An exposed phenylalanine on a β-strand was the most distinctive residue of this site, offering a broad aromatic surface among smaller and more polar neighbours. It belonged to the target, a multi-ubiquitin domain-containing protein from an unclassified Streptomyces, whose sequence here may represent a single domain.

Target sequence: MSRAAVVTRGTVSLASMKSMRGAEMSDVSAAPGAHQRGYKIVVNTREKTVHKDTLTFEEVVRLAFDPVPSGPNVFITVSFRHAHQKPADGTLSAGESVEIKNGTVFTVVATDKS

The starting design was a helical minibinder of 70 residues: DEELREMAFRYILILIMAFQDGVINSLEEFEEKKEIFDEAMKELAPGDETIIRMYDKILKRMREFLEARA

Here is the predicted structure of the unmutated complex.
Amino acid sequence: MSRAAVVTRGTVSLASMKSMRGAEMSDVSAAPGAHQRGYKIVVNTREKTVHKDTLTFEEVVRLAFDPVPSGPNVFITVSFRHAHQKPADGTLSAGESVEIKNGTVFTVVATDKS
Amino acid sequence: DEELREMAFRYILILIMAFQDGVINSLEEFEEKKEIFDEAMKELAPGDETIIRMYDKILKRMREFLEARA
């Protein structure tokens, strides 16, 4: 029942962050926009690759939890650091979005009841 | 100063987790704990407007959540 209230404390090593390093696919690099390879960000200590310049509150929560916690007593916070905007650090609320870059870090915490 | 900001982020996380784990369940408990957290924030983020805004925004959400449950 309370499984959605878990803050991920998993270990993210420097080696784990290299899983997509150097694997830039020159054959497919012709796509414009947010980079063919996308942006490498961290969500709750886990590396994620996203192919958008901007993430909404809901998109970030979905990156952190699958399924997304829901219900009338669910309290979710999203904090970001090193975003591609000013201020580069802050809290993201429902209905807001944040511009990201390689190295943007999100911390998402959820609870499901009192 | 970047180390202090990292410590302040971690402290805000601890506050969020304490709230979510049921350590704070009423407005009275919230206001009591807030005094302690305010003192710690003064030491971790003196004059750091970004951290202070984050802190205030999170505390406001916590208060609103507790009020809605009353």
């Amino acid at each position: 029942m309370s499984r959605a209230a878990v803050v991920t404390r998993g270990t993210v090593s420097l080696a784990s962050m290299k899983s997509m390093r150097g694997a830039e696919m020159s054959d497919v690099s012709a796509a414009p926009g947010a980079h063919q390879r996308g942006y490498k960000i961290v969500v709750n200590t886990r590396e994620k690759t996203v192919h958008k310049d901007t993430l909404t509150f809901e998109e970030v929560v979905r990156l952190a939890f699958d399924p997304v916690p829901s219900g009338p007593n669910v309290f979710i916070t999203v904090s970001f650091r090193h975003a591609h905007q000013k201020p580069a650090d802050g809290t993201l609320s429902a209905g807001e979005s944040v511009e990201i870059k390689n190295g943007t870090v999100f911390t998402v915490v959820a609870t499901d009841k009192s | 100063d970047e180390e202090l900001r990292e410590m302040a982020f971690r402290y805000i996380l601890i506050l969020i987790m304490a709230f979510q784990d049921g350590v704070i369940n009423s407005l009275e408990e919230f206001e009591e704990k807030k005094e302690i957290f305010d003192e710690a924030m003064k030491e971790l983020a003196p004059g750091d407007e970004t951290i202070i805004r984050m802190y205030d925004k999170i505390l406001k959400r916590m208060r609103e959540f507790l009020e809605a449950r009353a």

Every structure and every effect on binding described here was computed, and none was measured.

The binder met the target with its first and third helices. Its F19, R61, M62 and F65 gathered around the phenylalanine, the target's F75. Its F9, L13, I16 and Q20 lay along the target's strands, while its R5, E6 and K57 formed salt bridges with the target's D89, R81 and E96, respectively. Each round made replacements in the parent, the best design up to that point, and compared the result with it.

## Round 1: positions 20 and 57

The change was Q20Y/K57L, and the predicted verdict was strongly destabilizing for binding. In the parent, Q20 on helix 1 had hydrogen-bonded to the backbone of the target's F75 and rested against its V109 and T111. K57 on helix 3 had engaged the target's T91 backbone and E96 carboxylate.

The variant could not be placed reliably on the target. Tyrosine may have been too bulky, and leucine can form neither of lysine's polar bonds, but the paired replacements could not be judged separately.

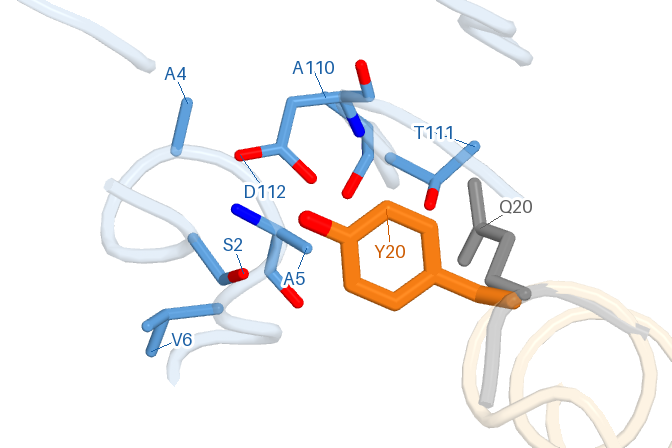
Q20Y in the variant laid onto the parent's pose, near the target's A110, T111 and D112, with the old side chain gray, the new one orange and target residues blue. In every panel, a dashed line is a polar contact in that particular model; some don't hold up in repeat predictions, and the text doesn't count them.

## Round 2: position 13

With L13D, predicted binding went down. The leucine, midway along helix 1, had leaned on the target's T107, and the aspartate variant had no dependable bound arrangement. Covering a carboxylate costs energy unless a partner makes up for the water it loses, so a charge probably suited this spot poorly.

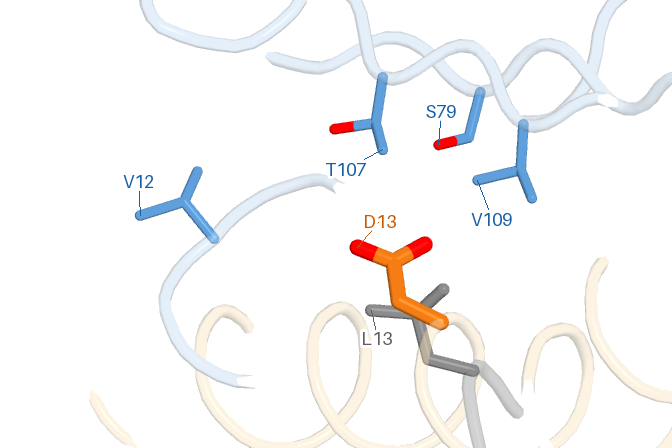
L13D beside the target's S79, T107 and V109.

## Round 3: position 9

F9L left the design a weaker binder in the prediction. The binder's phenylalanine had lain against the target's R81 and D89, and with leucine the binding geometry became uncertain. Both side chains are hydrophobic, which suggested that shape mattered: a flat ring can spread along an arginine in a way that a smaller, branched group cannot.

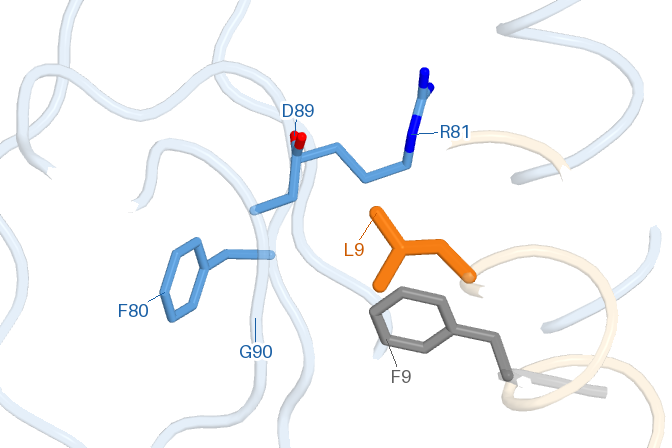
F9L among the target's F80, R81, D89 and G90.

## Round 4: positions 16 and 20

For I16W/Q20Y, the computed verdict was strongly destabilizing. The binder's I16 had sat against the target's T77 and V109, one helical turn from Q20, and no convincing complex emerged once both were aromatic. Two large rings may have crowded the strands. Q20Y had now appeared in two heavy losses, though never alone.

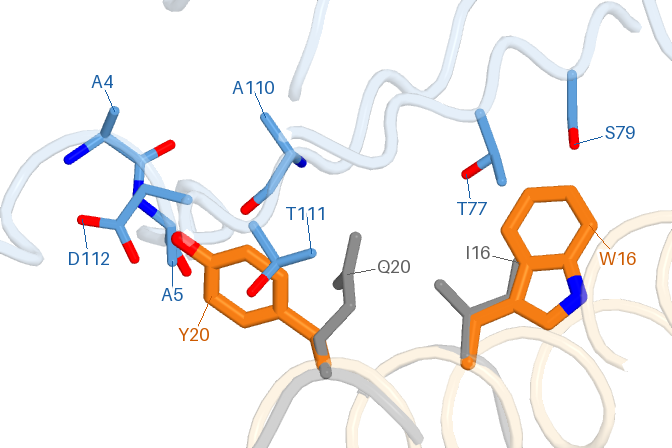
I16W/Q20Y laid onto the parent's pose, near the target's T77, S79, A110 and T111.

## Round 5: position 17

With M17Q, modelled binding stayed put. Neither side chain kept a lasting contact with the target from this helix 1 position, which probably explained the tolerance. Elsewhere, the binder's R69 gained a hydrogen bond to the backbone of the target's K113, without evident benefit. The parent was retained.

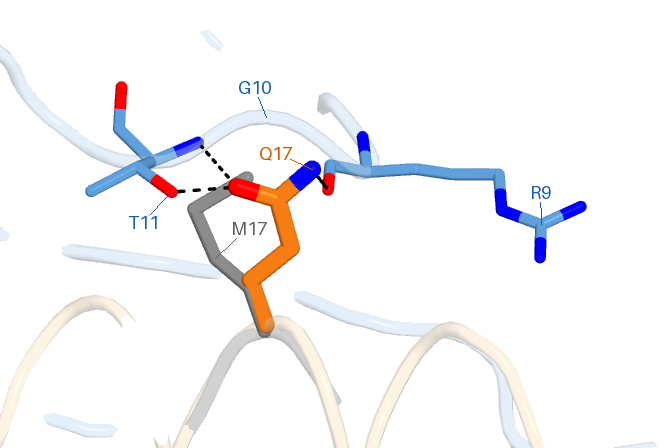
M17Q with the old binder laid onto the new pose, near the target's R9, G10 and T11.

## Round 6: position 5

R5E made for a weaker predicted binder. The arginine, near the start of helix 1, had paired with the target's D89, and the variant lacked a trustworthy pose. Reversing a charge both removes an attraction and introduces a repulsion, so the loss did not show how much the salt bridge itself was worth.

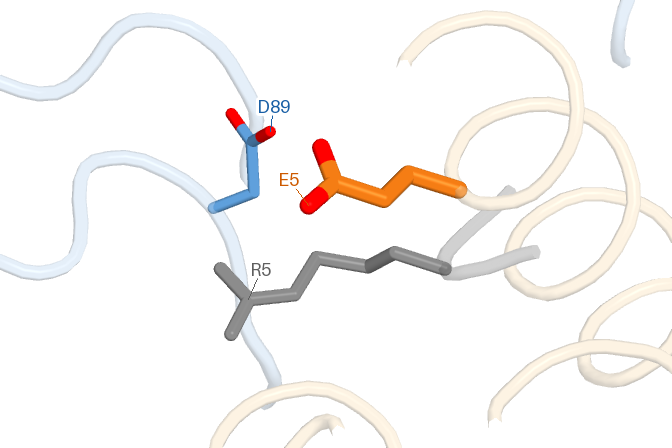
R5E and the target's D89.

## Round 7: positions 6 and 62

The change was E6Q/M62W, and it was predicted to be strongly destabilizing. The binder's E6 had formed a salt bridge with the target's R81, and its M62 had touched the target's F75. The variant's placement was unresolved. Glutamine gave up the charge, while tryptophan put a rigid double ring where a flexible chain had fitted, and either could have been responsible.

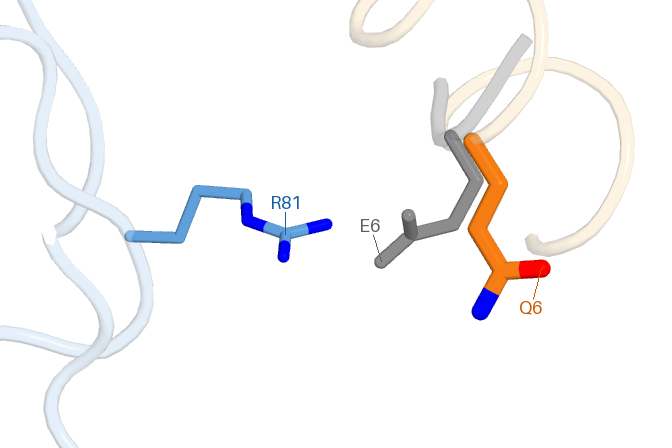
E6Q laid onto the parent's pose, beside the target's R81.

## Round 8: positions 16 and 61

With I16F/R61M, expected binding fell sharply. The binder's I16 had covered the target's T77 and V109, while R61 had lain against the target's F75 and hydrogen-bonded to the backbone of its I76. No reliable complex was obtained. Methionine could not supply that bond, and phenylalanine again added bulk at position 16, but their shares of the loss were unknown.

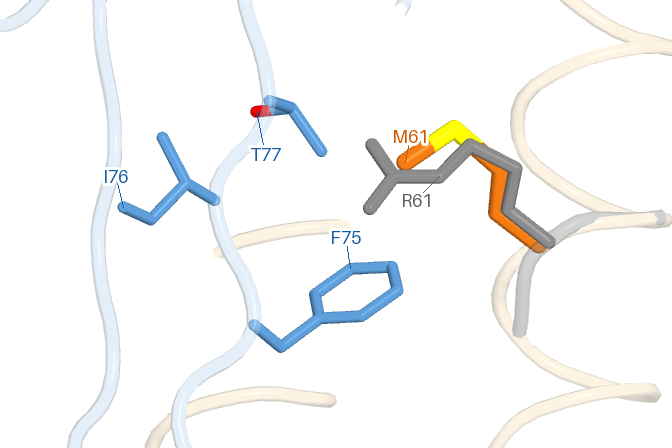
R61M laid onto the parent's pose, beside the target's F75, I76 and T77.

## Round 9: position 50

T50H left the design a much stronger predicted binder. Near the start of helix 3, threonine had touched the target's D89, whereas histidine rested on P87 in a target loop. A ring lying against proline is a common favorable arrangement and may have helped.

The whole pose also shifted. The binder's F9 reached the target's G90, but the R5 salt bridge, the I16 contact with the target's V109 and the K57 bond to the target's T91 backbone disappeared. The binder's E6 and R10 also approached like charges, the target's D89 and R81. These contacts did not readily explain so large a gain. The T50H variant became the parent.

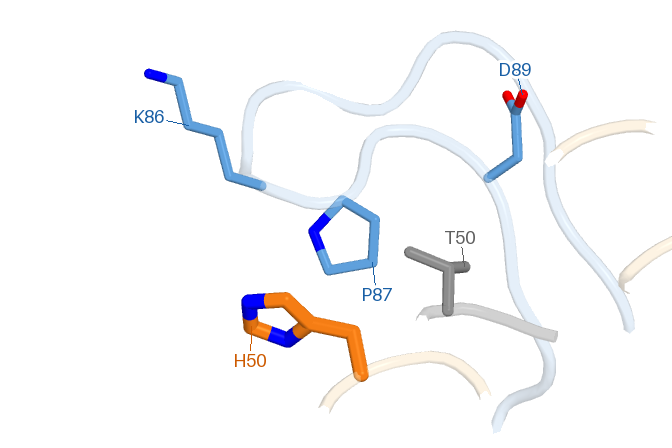
T50H near the target's K86, P87 and D89.

## Round 10: position 42

For K42R, the computed verdict was neutral for binding. This helix 2 position made no persistent target contact with either side chain, and the positive charge was conserved. The replacement was not kept.

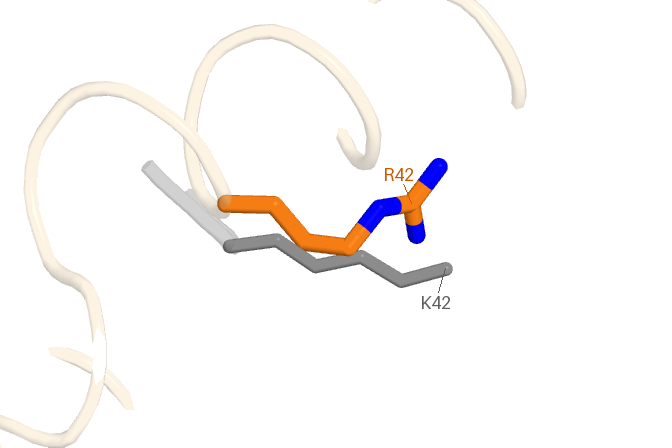
K42R, with no target residue close enough to be drawn.

## Round 11: positions 9 and 69

With F9Y/R69V, predicted binding went down steeply. In this parent, F9 had contacted the target's R81, D89 and G90, and R69 at the end of helix 3 had hydrogen-bonded to the target's N73. The variant had no well-defined pose. Tyrosine's hydroxyl may have been hard to accommodate, and valine could not donate the hydrogen bond, but the two effects were not separated.

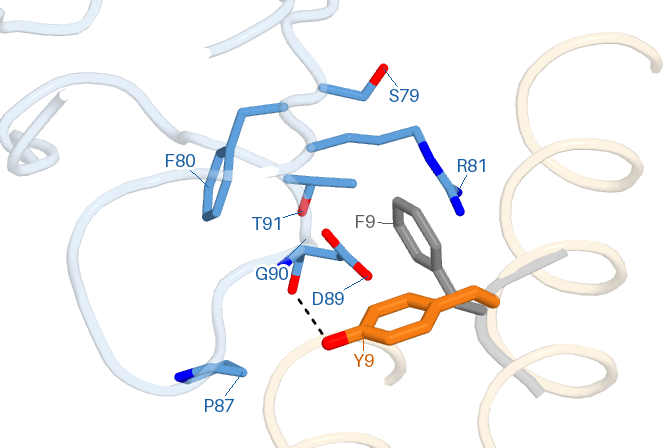
F9Y among the target's F80, R81, D89 and G90.

## Round 12: positions 20 and 50

Q20K/H50T made the design a stronger binder in the model. Q20 had been hydrogen-bonding to the target's T77 and T111 and to the backbone of its F75 and V109. Lysine instead lay along the target's T111 and bonded to the backbone of its A110. The restored T50 returned from the target's P87 to D89.

The pose shifted again. The binder's R5 regained its salt bridge, its I16 and M17 met the target's V109, and the like-charge approaches vanished, as did the contact between its F9 and the target's G90.

This variant became the parent. Because it differed from the starting design only by Q20K, lysine accounted for the gain over the start, although it was never tested alongside H50. Its slender chain and terminal amine probably suited a strand where tyrosine may have been too bulky.

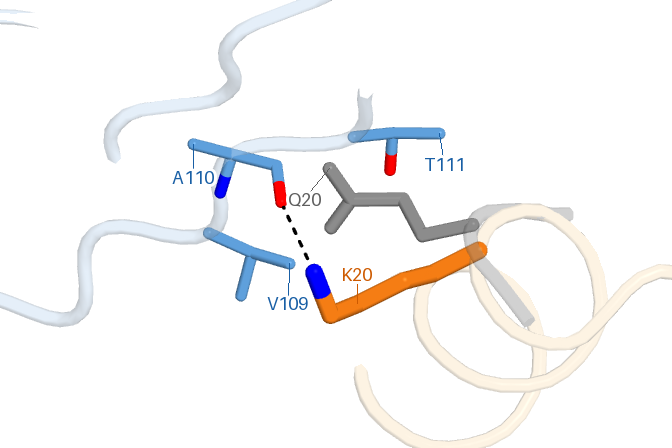
Q20K with the old binder laid onto the new pose, beside the target's V109, A110 and T111.

## Round 13: position 57

The change was K57M, with a strongly destabilizing predicted verdict. The binder's lysine had rested on the target's T91, hydrogen-bonded to that residue's backbone and to S93, and paired with E96. With methionine, the complex could not be modelled with confidence. Methionine keeps a long, flexible chain but lacks the amine, so the charged tip was probably what mattered. This also fitted the loss in round 1, which included K57L.

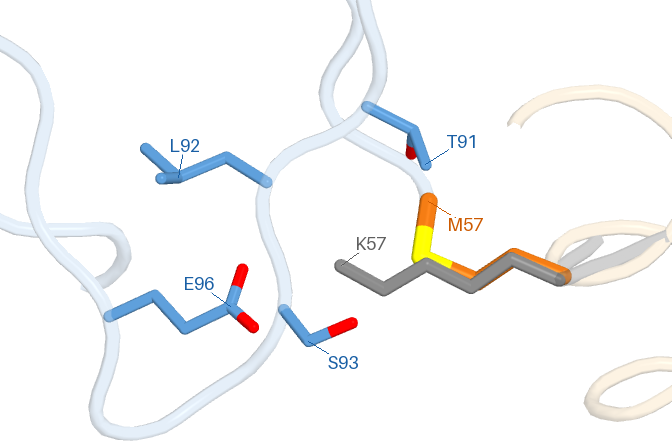
K57M laid onto the parent's pose, near the target's T91, S93 and E96.

## Round 14: position 10

With R10Q, computed binding was essentially unchanged. The binder's arginine had only grazed the target's M17 and M20, and glutamine held no regular contact, so little seemed to be at stake. A new salt bridge between the binder's E2 and the target's R81 brought no clear advantage, and the parent stayed.

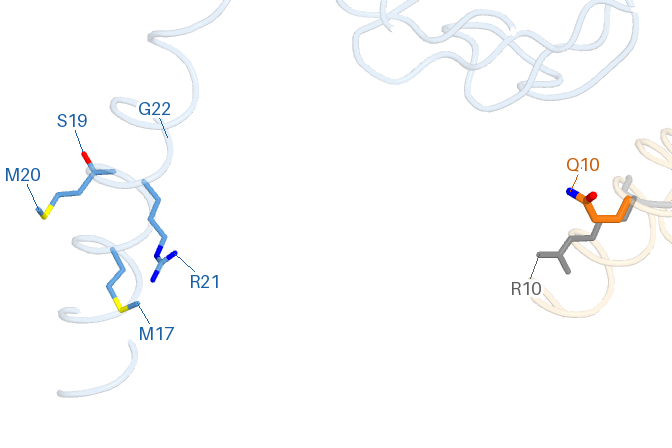
R10Q near the target's M17, S19, M20 and R21.

## Round 15: position 25

N25W left the design a much weaker predicted binder. The asparagine, in the loop after helix 1, had hydrogen-bonded to the target's K113, whereas tryptophan found no stable partner.

The effect spread to neighbouring binder residues. I24 lost its backbone bond to the target's K113, K20 its bond to the target's A110, and F19 its contact with the target's T111. The binder's L13 gained contact with the target's T107, evidently without compensating. The small polar residue had probably helped hold this whole end of the interface in place.

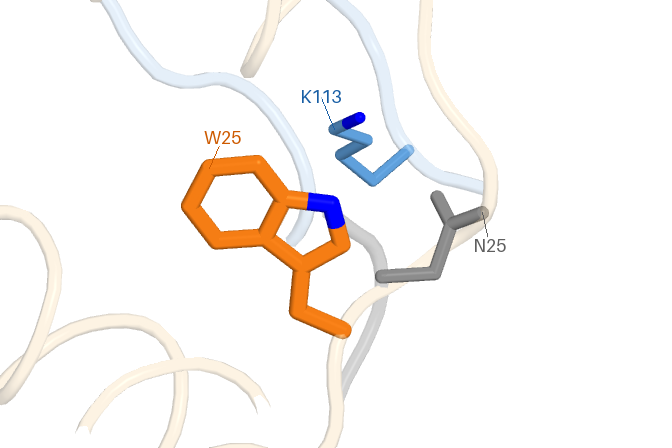
N25W and the target's K113.

## Round 16: position 61

For R61Q, the modelled verdict was neutral. Glutamine preserved the contact with the target's F75 and exchanged the hydrogen bond to the I76 backbone for one to the target's S93. The binder's I16 also slipped off the target's T77. A positive charge thus appeared unnecessary at position 61, at least when the side chain could still reach the ring and form a hydrogen bond. The parent kept R61.

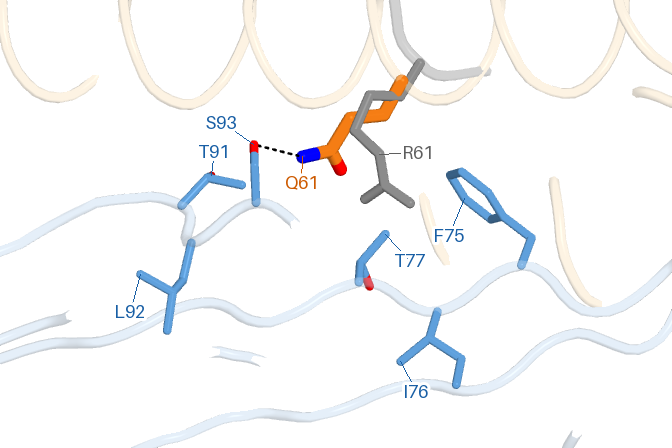
R61Q among the target's F75, I76, T77 and S93.

## Round 17: positions 53 and 67

With R53K/E67K, predicted binding went up. Neither helix 3 position touched the target consistently, before or after. Elsewhere, the binder's L13, K20 and F65 gained contacts with the target's T107, V109 and V74, respectively. The higher net charge or a subtle change in the helix may have contributed, but direct contacts offered no explanation, and neither replacement could be credited alone. Both were carried into the new parent.

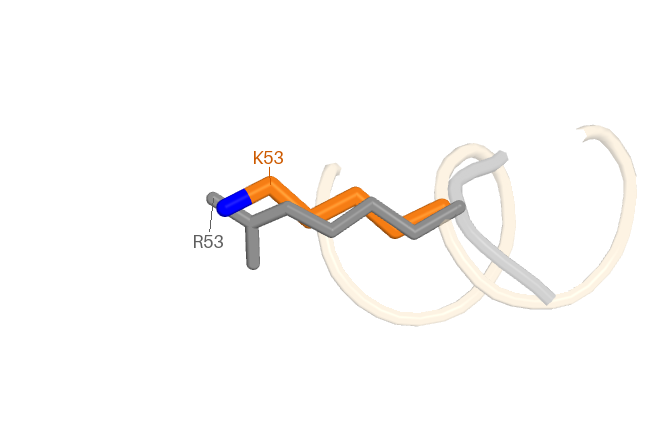
R53K, with no target residue near enough to be drawn.

## Round 18: positions 69 and 70

R69N/A70Q gave a weaker binder in the prediction. The binder's R69 had lain against the target's N73 and hydrogen-bonded both to it and to the P72 backbone. The shorter asparagine merely brushed that loop, and position 70 stayed free of steady contacts. The binder's F19, K20 and T50 also lost touch with the target's T111, V109 and P87, respectively. Lost reach at position 69 was the likelier cause.

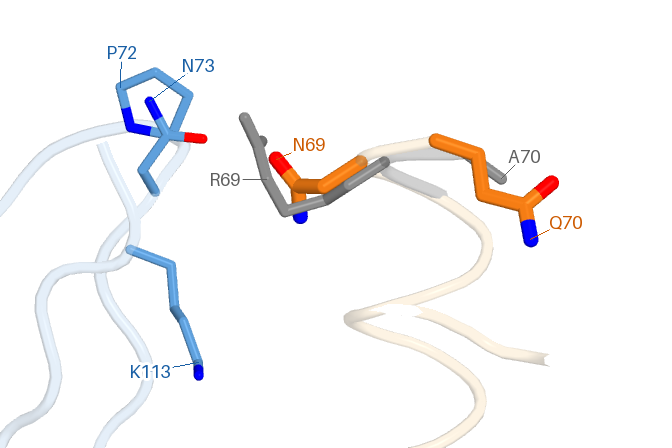
R69N/A70Q near the target's P72, N73 and K113.

## Round 19: positions 56 and 69

The change was D56N/R69N, and the predicted verdict was destabilizing. Position 56 on helix 3 had no lasting target contact in either form. The binder's N69 again scarcely reached the target's P72 and N73, and its F65 lost contact with the target's V74. Two losses sharing R69N, each with a different non-contacting partner, pointed to the value of the arginine, although R69N was never tried alone.

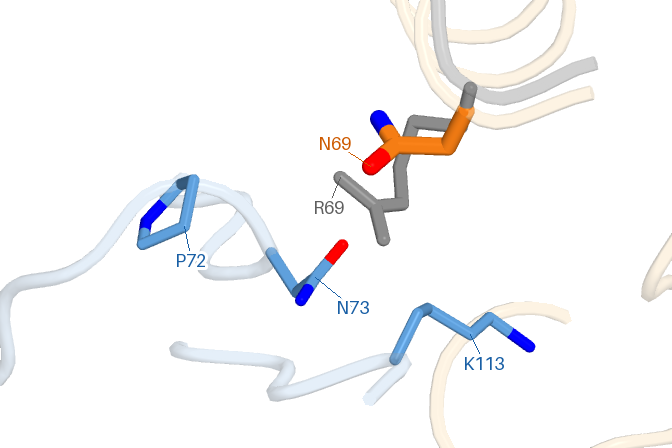
R69N beside the target's P72, N73 and K113.

## What the predictions favored

The best design overall came from round 17 and carried Q20K/R53K/E67K. It had a confidently modelled interface and was predicted to bind far better than the starting design.

Final sequence: DEELREMAFRYILILIMAFKDGVINSLEEFEEKKEIFDEAMKELAPGDETIIKMYDKILKRMREFLKARA

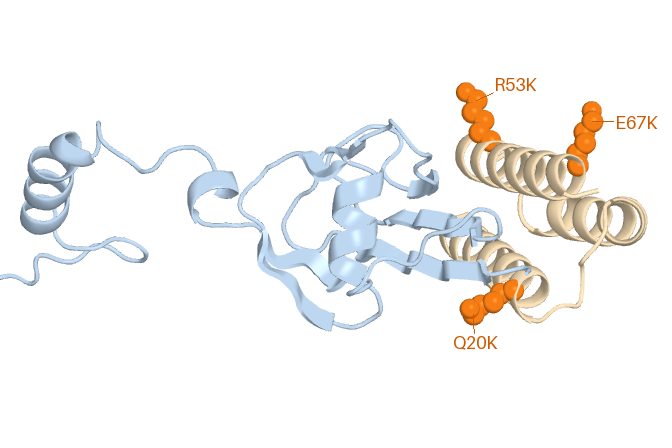
The whole final complex, with the target pale blue, the binder pale orange and the side chains that differ from the start shown as orange spheres.

The predictions favored a largely nonpolar centre. The binder's F19, M62 and F65 surrounded the target's F75, together with position 61, where arginine and glutamine served about equally. Its M54 and I58 covered the target's T91, though neither was varied. Along helix 1, the favored residues were phenylalanine at 9 against the target's F80 and R81, leucine at 13 against T107, and isoleucine at 16 against T77 and V109.

Around that centre, the models preferred polar side chains of the proper length and charge. These were lysine at 20 for the target's A110 backbone, asparagine at 25 for K113, lysine at 57 for T91 and E96, and arginine at 69 for P72 and N73. The binder's R5 and E6 complemented the target's D89 and R81. Histidine at 50 helped in the Q20 background, while binder positions 10, 17 and 42 tolerated the replacements tried.

The predictions argued against acids at binder positions 5 and 13, leucine at 9, tryptophan at 25 and an uncharged hydrophobic chain at 57. On the less certain evidence of paired replacements, they also disfavored aromatic rings at 16, 20 and 62, and a shorter side chain at 69.